An isoleucine at the start of a helix, lying between a loop and an exposed strand, marks this site on the alkaline-shock protein from Clostridia. The design set against it is an 82-residue minibinder.

Target sequence: MRIQTELGEIGISNEVIRAIAGDAASACFGVRGMTGTSLGDGLSRLLHRGVMTTGVSVRTEDDELVIALHVATGDGVNIPAVSRSIISEVRYRVQEATGLRVKRIDVYVDHVRG

Starting binder: GNDDKEIRIKVKVEVNDGKYANLKIYFELRKGKFYSLIKIYPKRKLSKEEIEKIKEKAKKIAKEYAKKFNIEVEEIPIEVFQ

Backbone model:
Amino acid sequence: MRIQTELGEIGISNEVIRAIAGDAASACFGVRGMTGTSLGDGLSRLLHRGVMTTGVSVRTEDDELVIALHVATGDGVNIPAVSRSIISEVRYRVQEATGLRVKRIDVYVDHVRG
Amino acid sequence: GNDDKEIRIKVKVEVNDGKYANLKIYFELRKGKFYSLIKIYPKRKLSKEEIEKIKEKAKKIAKEYAKKFNIEVEEIPIEVFQ
């Protein structure tokens, strides 16, 4: 990803943005962790890269970031409140780190009743 | 603020109802309102009576989760996939 600054153009990898977003989300109150998506790739786990980027996708729309977060929450949490807190924290951390505007953050909460 | 209107939250609850069906219960925030949907996936061919029973059970479960999650919804439509 490329960023225009007063000093010129800077490239930031999607992996770095995903790591920042994942770290911010996982640290929020009420979040038990980031949920893996379709991969389930043991190789990604061995490299430990998936731990920081699990459950995070990033893309660009009109030079602004669109971030999707897949999180697990505890039972009985106020999901609207927790989700808004996650969105606020992730937006702040990513915008501060990258200088890019975050257009939208989508929060996906998966819950399985056993 | 304007940021609240661009917020999207999607909640999926998966319920394994043992003998009869798997349930997927969705809550989605769009434009400041929560919408809900129940999808029922029978594990075998169910009778008309069995379908009505699982529909009522699924509604109860969905309402319990909405309350637990502090999500306000008015109607919860149901789709059955045989």

All structures and outcomes here are computed predictions, not laboratory measurements. Mutations are always in the binder, and the partners they contact belong to the target. Each mutant is made from, and compared with, the incumbent, the best design so far. At the outset, the binder's first strand pairs with the target strand from Val107 to Arg113, and its helix ends beside target Ile79.

The first mutant changes Lys5 to Asp, at a loop position with no steady partner, and Phe69 to His, where the helix touches target Ile79 and His111. Predicted binding is much stronger, and this becomes the incumbent. His69 keeps the backbone hydrogen bond to Ile79, rests against Asp75 and Gly76, and bonds to the Val77 backbone. A polar ring plausibly suits this target loop, though Asp5 may contribute without making contact.

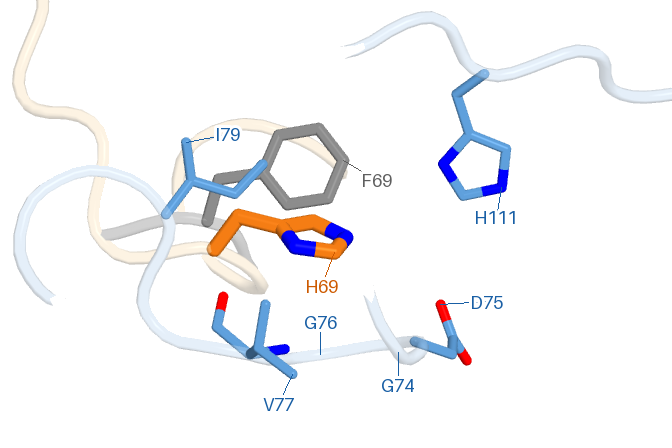
Phe69 to His, with the old side chain gray, the new one orange, and target Gly74, Asp75, Gly76, Val77, Ile79 and His111 blue. Each close-up shows one of several predicted models, with close polar atoms joined by dashes; only those that persist from model to model count as bonds in the text.

Next come Val15 to Tyr and Lys68 to Tyr. The strand valine touches target Arg113, while the helix lysine forms a salt bridge with Asp75. Predicted binding is about the same, so neither is kept. Tyr15 still meets Arg113, and Tyr68 hydrogen-bonds to Asp75, perhaps making up for the bridge.

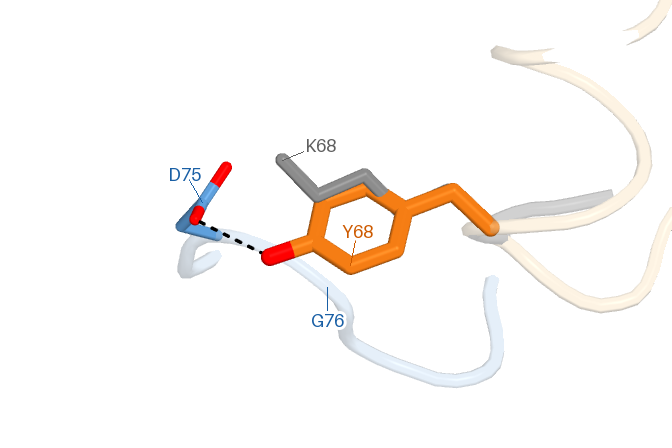
Lys68 to Tyr, beside target Asp75 and Gly76.

Asp4 to Trp alters a loop residue currently without a steady partner, and His69 to Val replaces the ring lying against the target loop. The mutant ranks worse. Trp4 reaches target Arg84, but Val69 loses Asp75 and the Val77 hydrogen bond, probably because it is short and nonpolar.

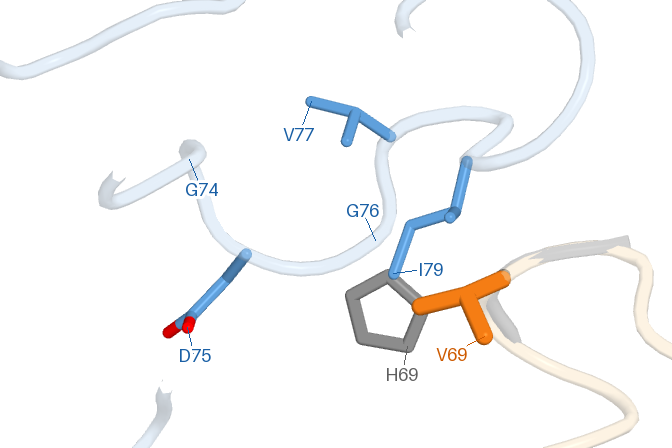
His69 to Val, near target Asp75, Gly76, Val77 and Ile79.

Val13 to Ser changes a strand residue touching target His111, and Ile71 to Phe a loop residue grazing Ile79 and Pro80. The pair is predicted to impair binding. Phe71 meets Pro80, but Ser13 lets go of His111, and the binder shifts, taking its Ile7 off target Ile87. Either mutation could cause the shift.

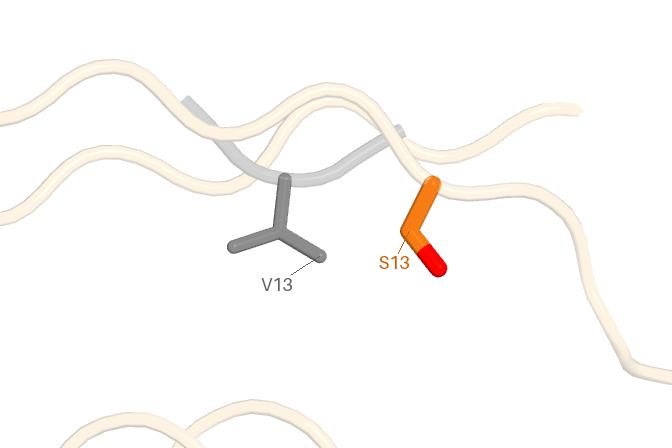
Val13 to Ser, with the old binder overlaid on the new pose.

Lys12 to Ile and Val13 to Leu are strand neighbours: the lysine pairs with the backbone of target Val109 and His111, and the valine touches His111. They are predicted to be harmless but bring no gain. The pairing survives, as expected of backbone bonds, and Leu13 also reaches Arg113.

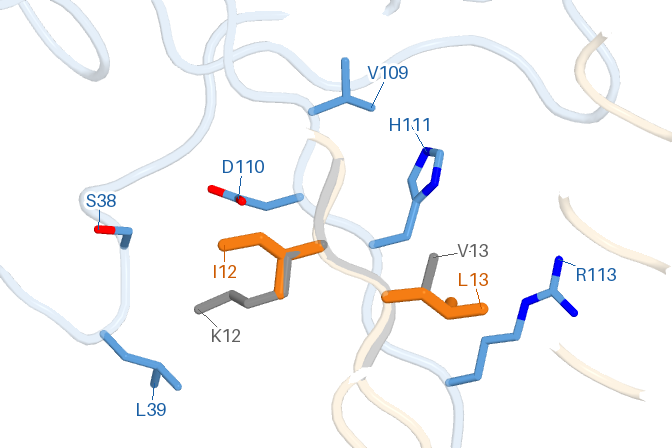
Lys12 to Ile and Val13 to Leu, opposite target Val109, Asp110, His111 and Arg113.

Asp4 to Glu lengthens the unpartnered loop residue, while His69 to Met replaces the residue bonded to target Val77. Predicted binding is much weaker. The binder can no longer be placed reliably, so no contacts are available to explain the loss.

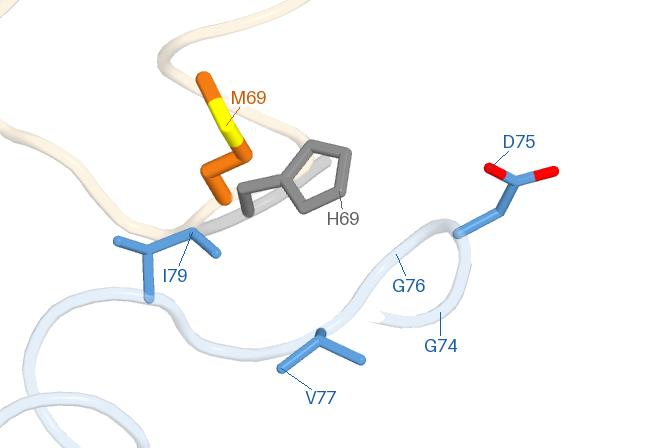
His69 to Met, with target Asp75, Gly76, Val77 and Ile79.

Phe34 to Ile, in the third strand, and His69 to Thr replace rings that touch target Pro80 and the Asp75 loop, respectively. This mutant ranks worse. Ile34 falls short of Pro80, Thr69 lacks the Val77 bond, and binder Lys68 loses its salt bridge. A looser hold on the loop is a likely cause.

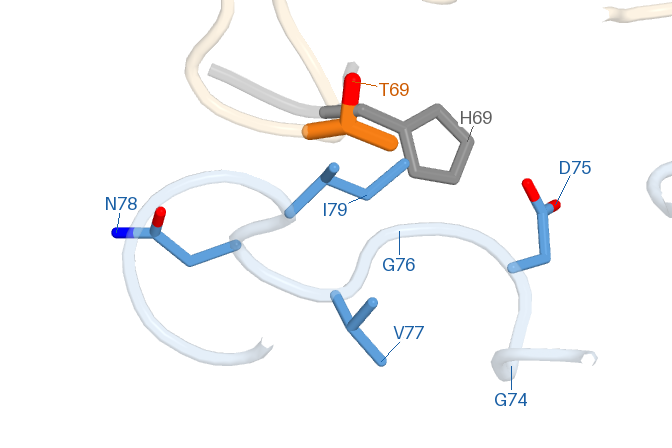
His69 to Thr, along target Gly74 through Ile79.

Glu14 to Asp shortens a residue paired with the backbone of target His111 and Arg113, and Phe34 to Val removes the ring on Pro80. Predicted binding hardly changes, and the incumbent stays. Asp14 retains the pairing and touches Val112. Binder Leu29 takes over at Pro80, suggesting that the ring is replaceable.

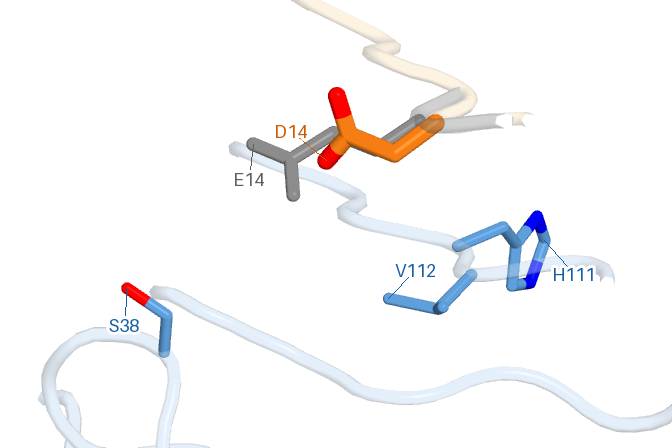
Glu14 to Asp, near target Ser38, His111 and Val112.

Ile9 to Asp puts a charge where the strand meets target Ser83, and Lys68 to Gln removes the charge facing Asp75. Together they are predicted to weaken binding. The salt bridge disappears, as does some backbone pairing with target Val107 and Val109. A carboxylate probably fits poorly beside this largely nonpolar surface.

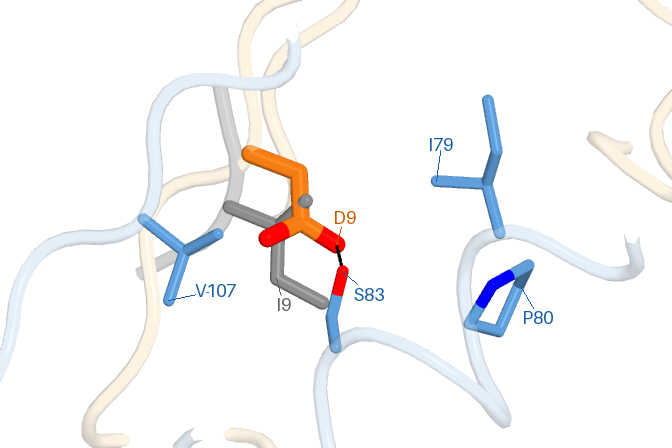
Ile9 to Asp, among target Ile79, Pro80, Ser83 and Val107.

Ile7 to Leu alters the loop's contact with target Ile87, and Val11 to Trp enlarges a strand residue seated against Ile79 and Val109. The mutant ranks far worse, and its docking is uncertain. Tryptophan may be too bulky here, although its effect is not isolated.

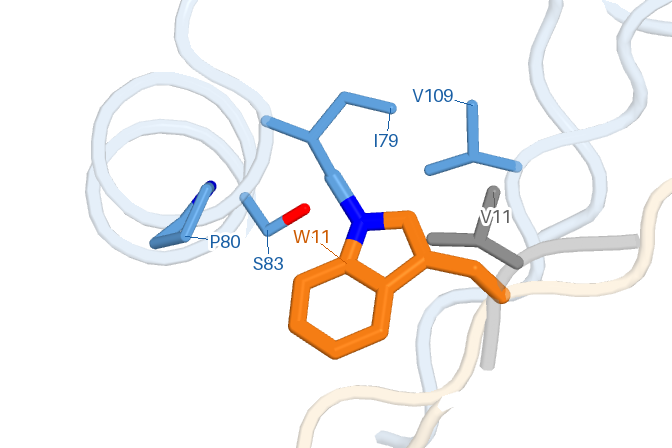
Val11 to Trp, among target Ile79, Pro80, Ser83 and Val109.

Ile7 to Asp, again at target Ile87, comes with Lys10 to Gln, on the strand against Tyr108. The pair is predicted to improve binding and is carried forward. Asp7 still touches Ile87, forms a salt bridge with Arg91 and bonds to the Ile105 backbone, while Gln10 keeps the lysine's contacts. Binder Arg8 now pairs with Ile105, and binder Asp5 bridges to Lys103. Both mutations make the binder less positive, which may suit this basic patch.

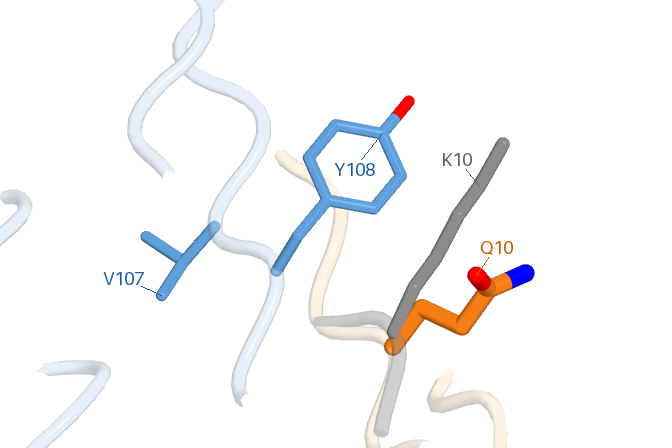
Lys10 to Gln, beside target Val107 and Tyr108.

Asp7 to Trp and Gln10 to Trp put large rings at the contacts with target Arg91 and Tyr108. Predicted binding is weaker. Trp10 adds no partners, Trp7 keeps only Ile87, and the bridges to Arg91 and Lys103 vanish. Bulk seems a poor substitute for charge pairing.

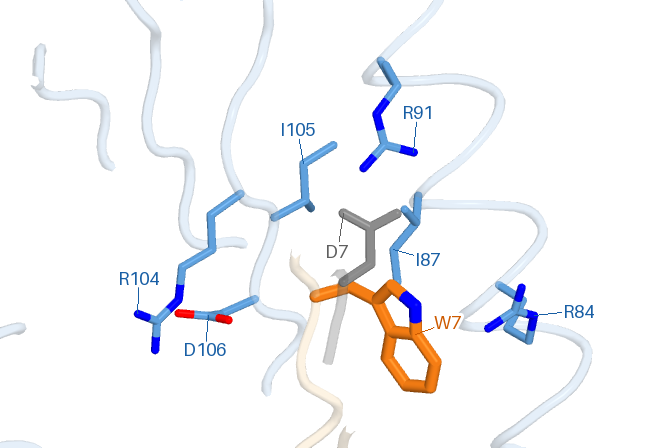
Asp7 to Trp, near target Ile87, Arg91 and Ile105.

Asp4 to Gln changes a residue whose backbone now bonds to target Arg104, and Asp7 to Ile reverts the partner of Arg91. This is predicted to be harmful. Gln4 only skims the target, and the Arg91 and Lys103 bridges go, along with the Ile105 pairing. Since binder Gln10 remains, Asp7 looks important to the earlier gain.

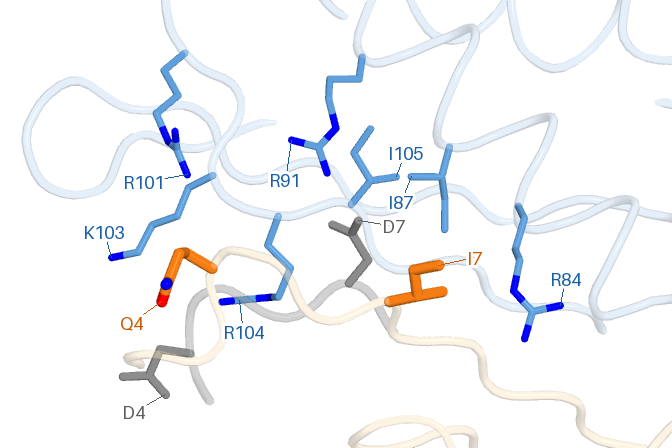
Asp7 to Ile and Asp4 to Gln, with target Ile87, Arg91, Lys103, Arg104 and Ile105.

Asp4 to Asn and Lys12 to Leu both alter residues that bond through their backbones, the first to target Arg104, the second to Val109 and His111. The mutant ranks level with the incumbent and is set aside. Leu12 stays paired, and Asn4 bonds to the Lys103 backbone, possibly offsetting the loss of binder Asp5's salt bridge.

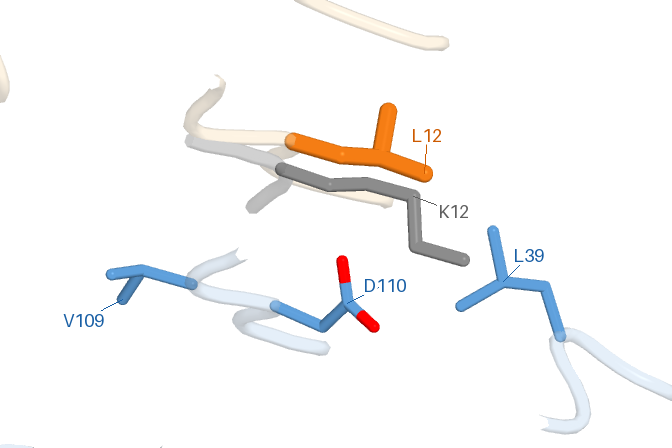
Lys12 to Leu, near target Leu39, Val109 and Asp110.

Arg8 to Glu reverses a charge lying against target Asp106, and Lys12 to Ala trims the residue paired with Val109 and His111. They are predicted to impair binding. The strands stay paired, but Glu8 sits close to the acidic Asp106 and the Lys103 bridge is lost. Repulsion is the likelier cause, as position 12 has tolerated other changes.

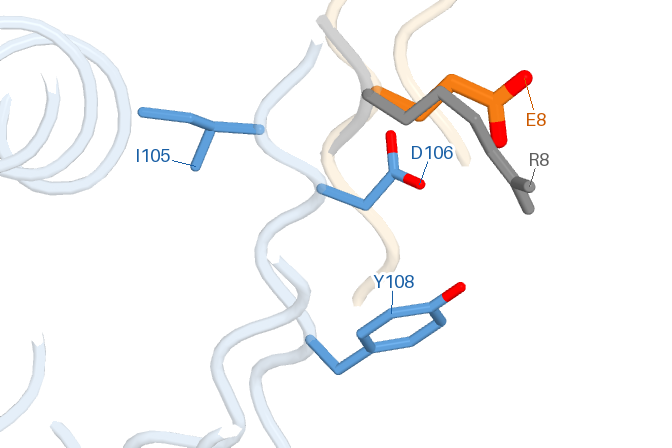
Arg8 to Glu, opposite target Ile105, Asp106 and Tyr108.

Gly18 to Leu and Asn70 to Gly both fall in loops, where the glycine has no steady partner and the asparagine touches target Asn78. Predicted binding is stronger, making this the incumbent. The new residues only brush the target, but binder Asp17 gains a salt bridge with Arg113 and binder Asn16 meets Gly114. Binder His69 moves its hydrogen bond from Val77 to Gly76. The benefit may be indirect, through reshaped loops.

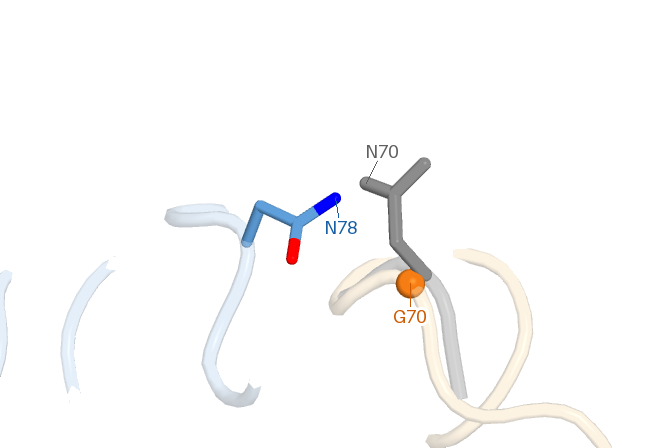
Asn70 to Gly, beside target Asn78.

In the helix, Ile61 to Glu changes a residue grazing target Arg113, and His69 to Tyr the one bonded to Gly76. Predicted binding is essentially unchanged, so the incumbent stands. Tyr69 holds only Ile79, while Glu61 forms a salt bridge with Arg113. A loss and a gain may cancel.

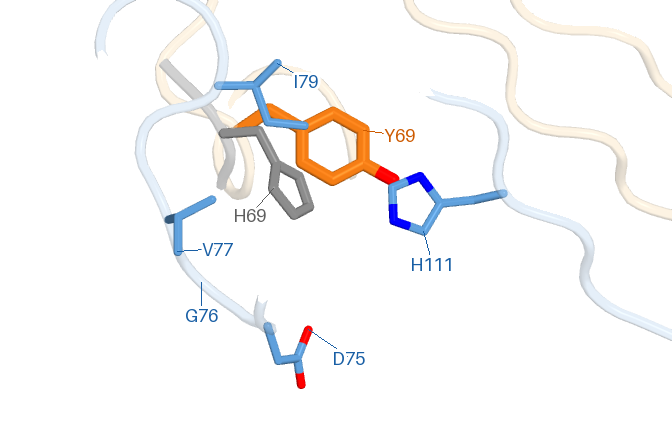
His69 to Tyr, with target Asp75, Gly76, Val77, Ile79 and His111.

Lys24 to Glu, at a second-strand position without a steady partner, accompanies His69 to Lys, at the contact with target Gly76, Val77 and Ile79. The mutant ranks worse. Lys69 retains only Ile79, and binder Lys68 loses Asp75 and Gly76, again suggesting a looser hold on the loop.

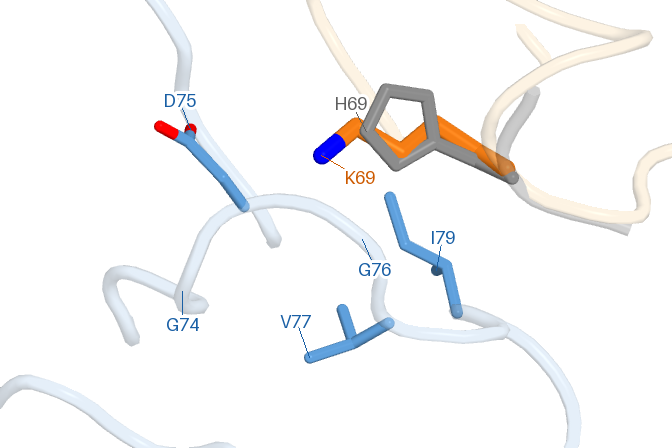
His69 to Lys, near target Asp75, Gly76, Val77 and Ile79.

The best design overall carries Lys5 to Asp, Ile7 to Asp, Lys10 to Gln, Gly18 to Leu, Phe69 to His and Asn70 to Gly. Its predicted binding is much stronger than the starting binder's, and its interface is modelled with confidence.

Final binder: GNDDDEDRIQVKVEVNDLKYANLKIYFELRKGKFYSLIKIYPKRKLSKEEIEKIKEKAKKIAKEYAKKHGIEVEEIPIEVFQ

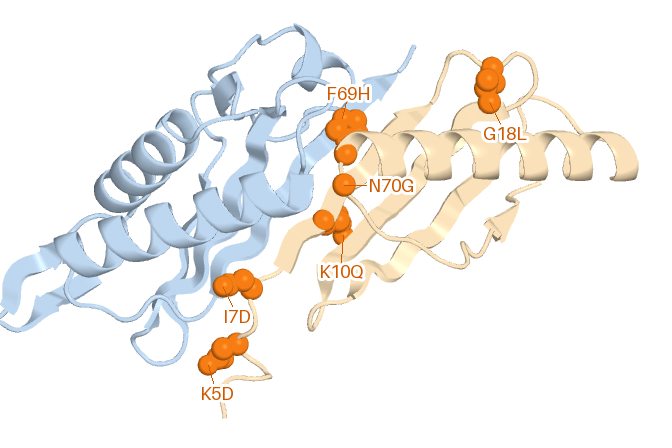
The final complex, with the target pale blue, the binder pale orange and the side chains that differ from the start as orange spheres.

The predictions favor a binder strand paired with the target backbone from Ile105 to Arg113. Because mutations come in pairs, individual preferences are inferences. Along that binder strand, they point to Arg8 beside target Asp106 and modest nonpolar side chains at 9, 11 and 13, with more freedom at 12, 14 and 15. Acidic loop residues flank it, with binder Asp7 facing target Arg91 and binder Asp17 facing target Arg113.

At the helix end, the predictions favor binder His69 against target Ile79 and the preceding loop, with position 68 able to bond to target Asp75. Tyrosine at 69 keeps level in the company of binder Glu61. The choices to avoid are Val, Thr, Met or Lys at 69, nonpolar residues at 7, acids at 8 or 9, tryptophan at 11 and serine at 13.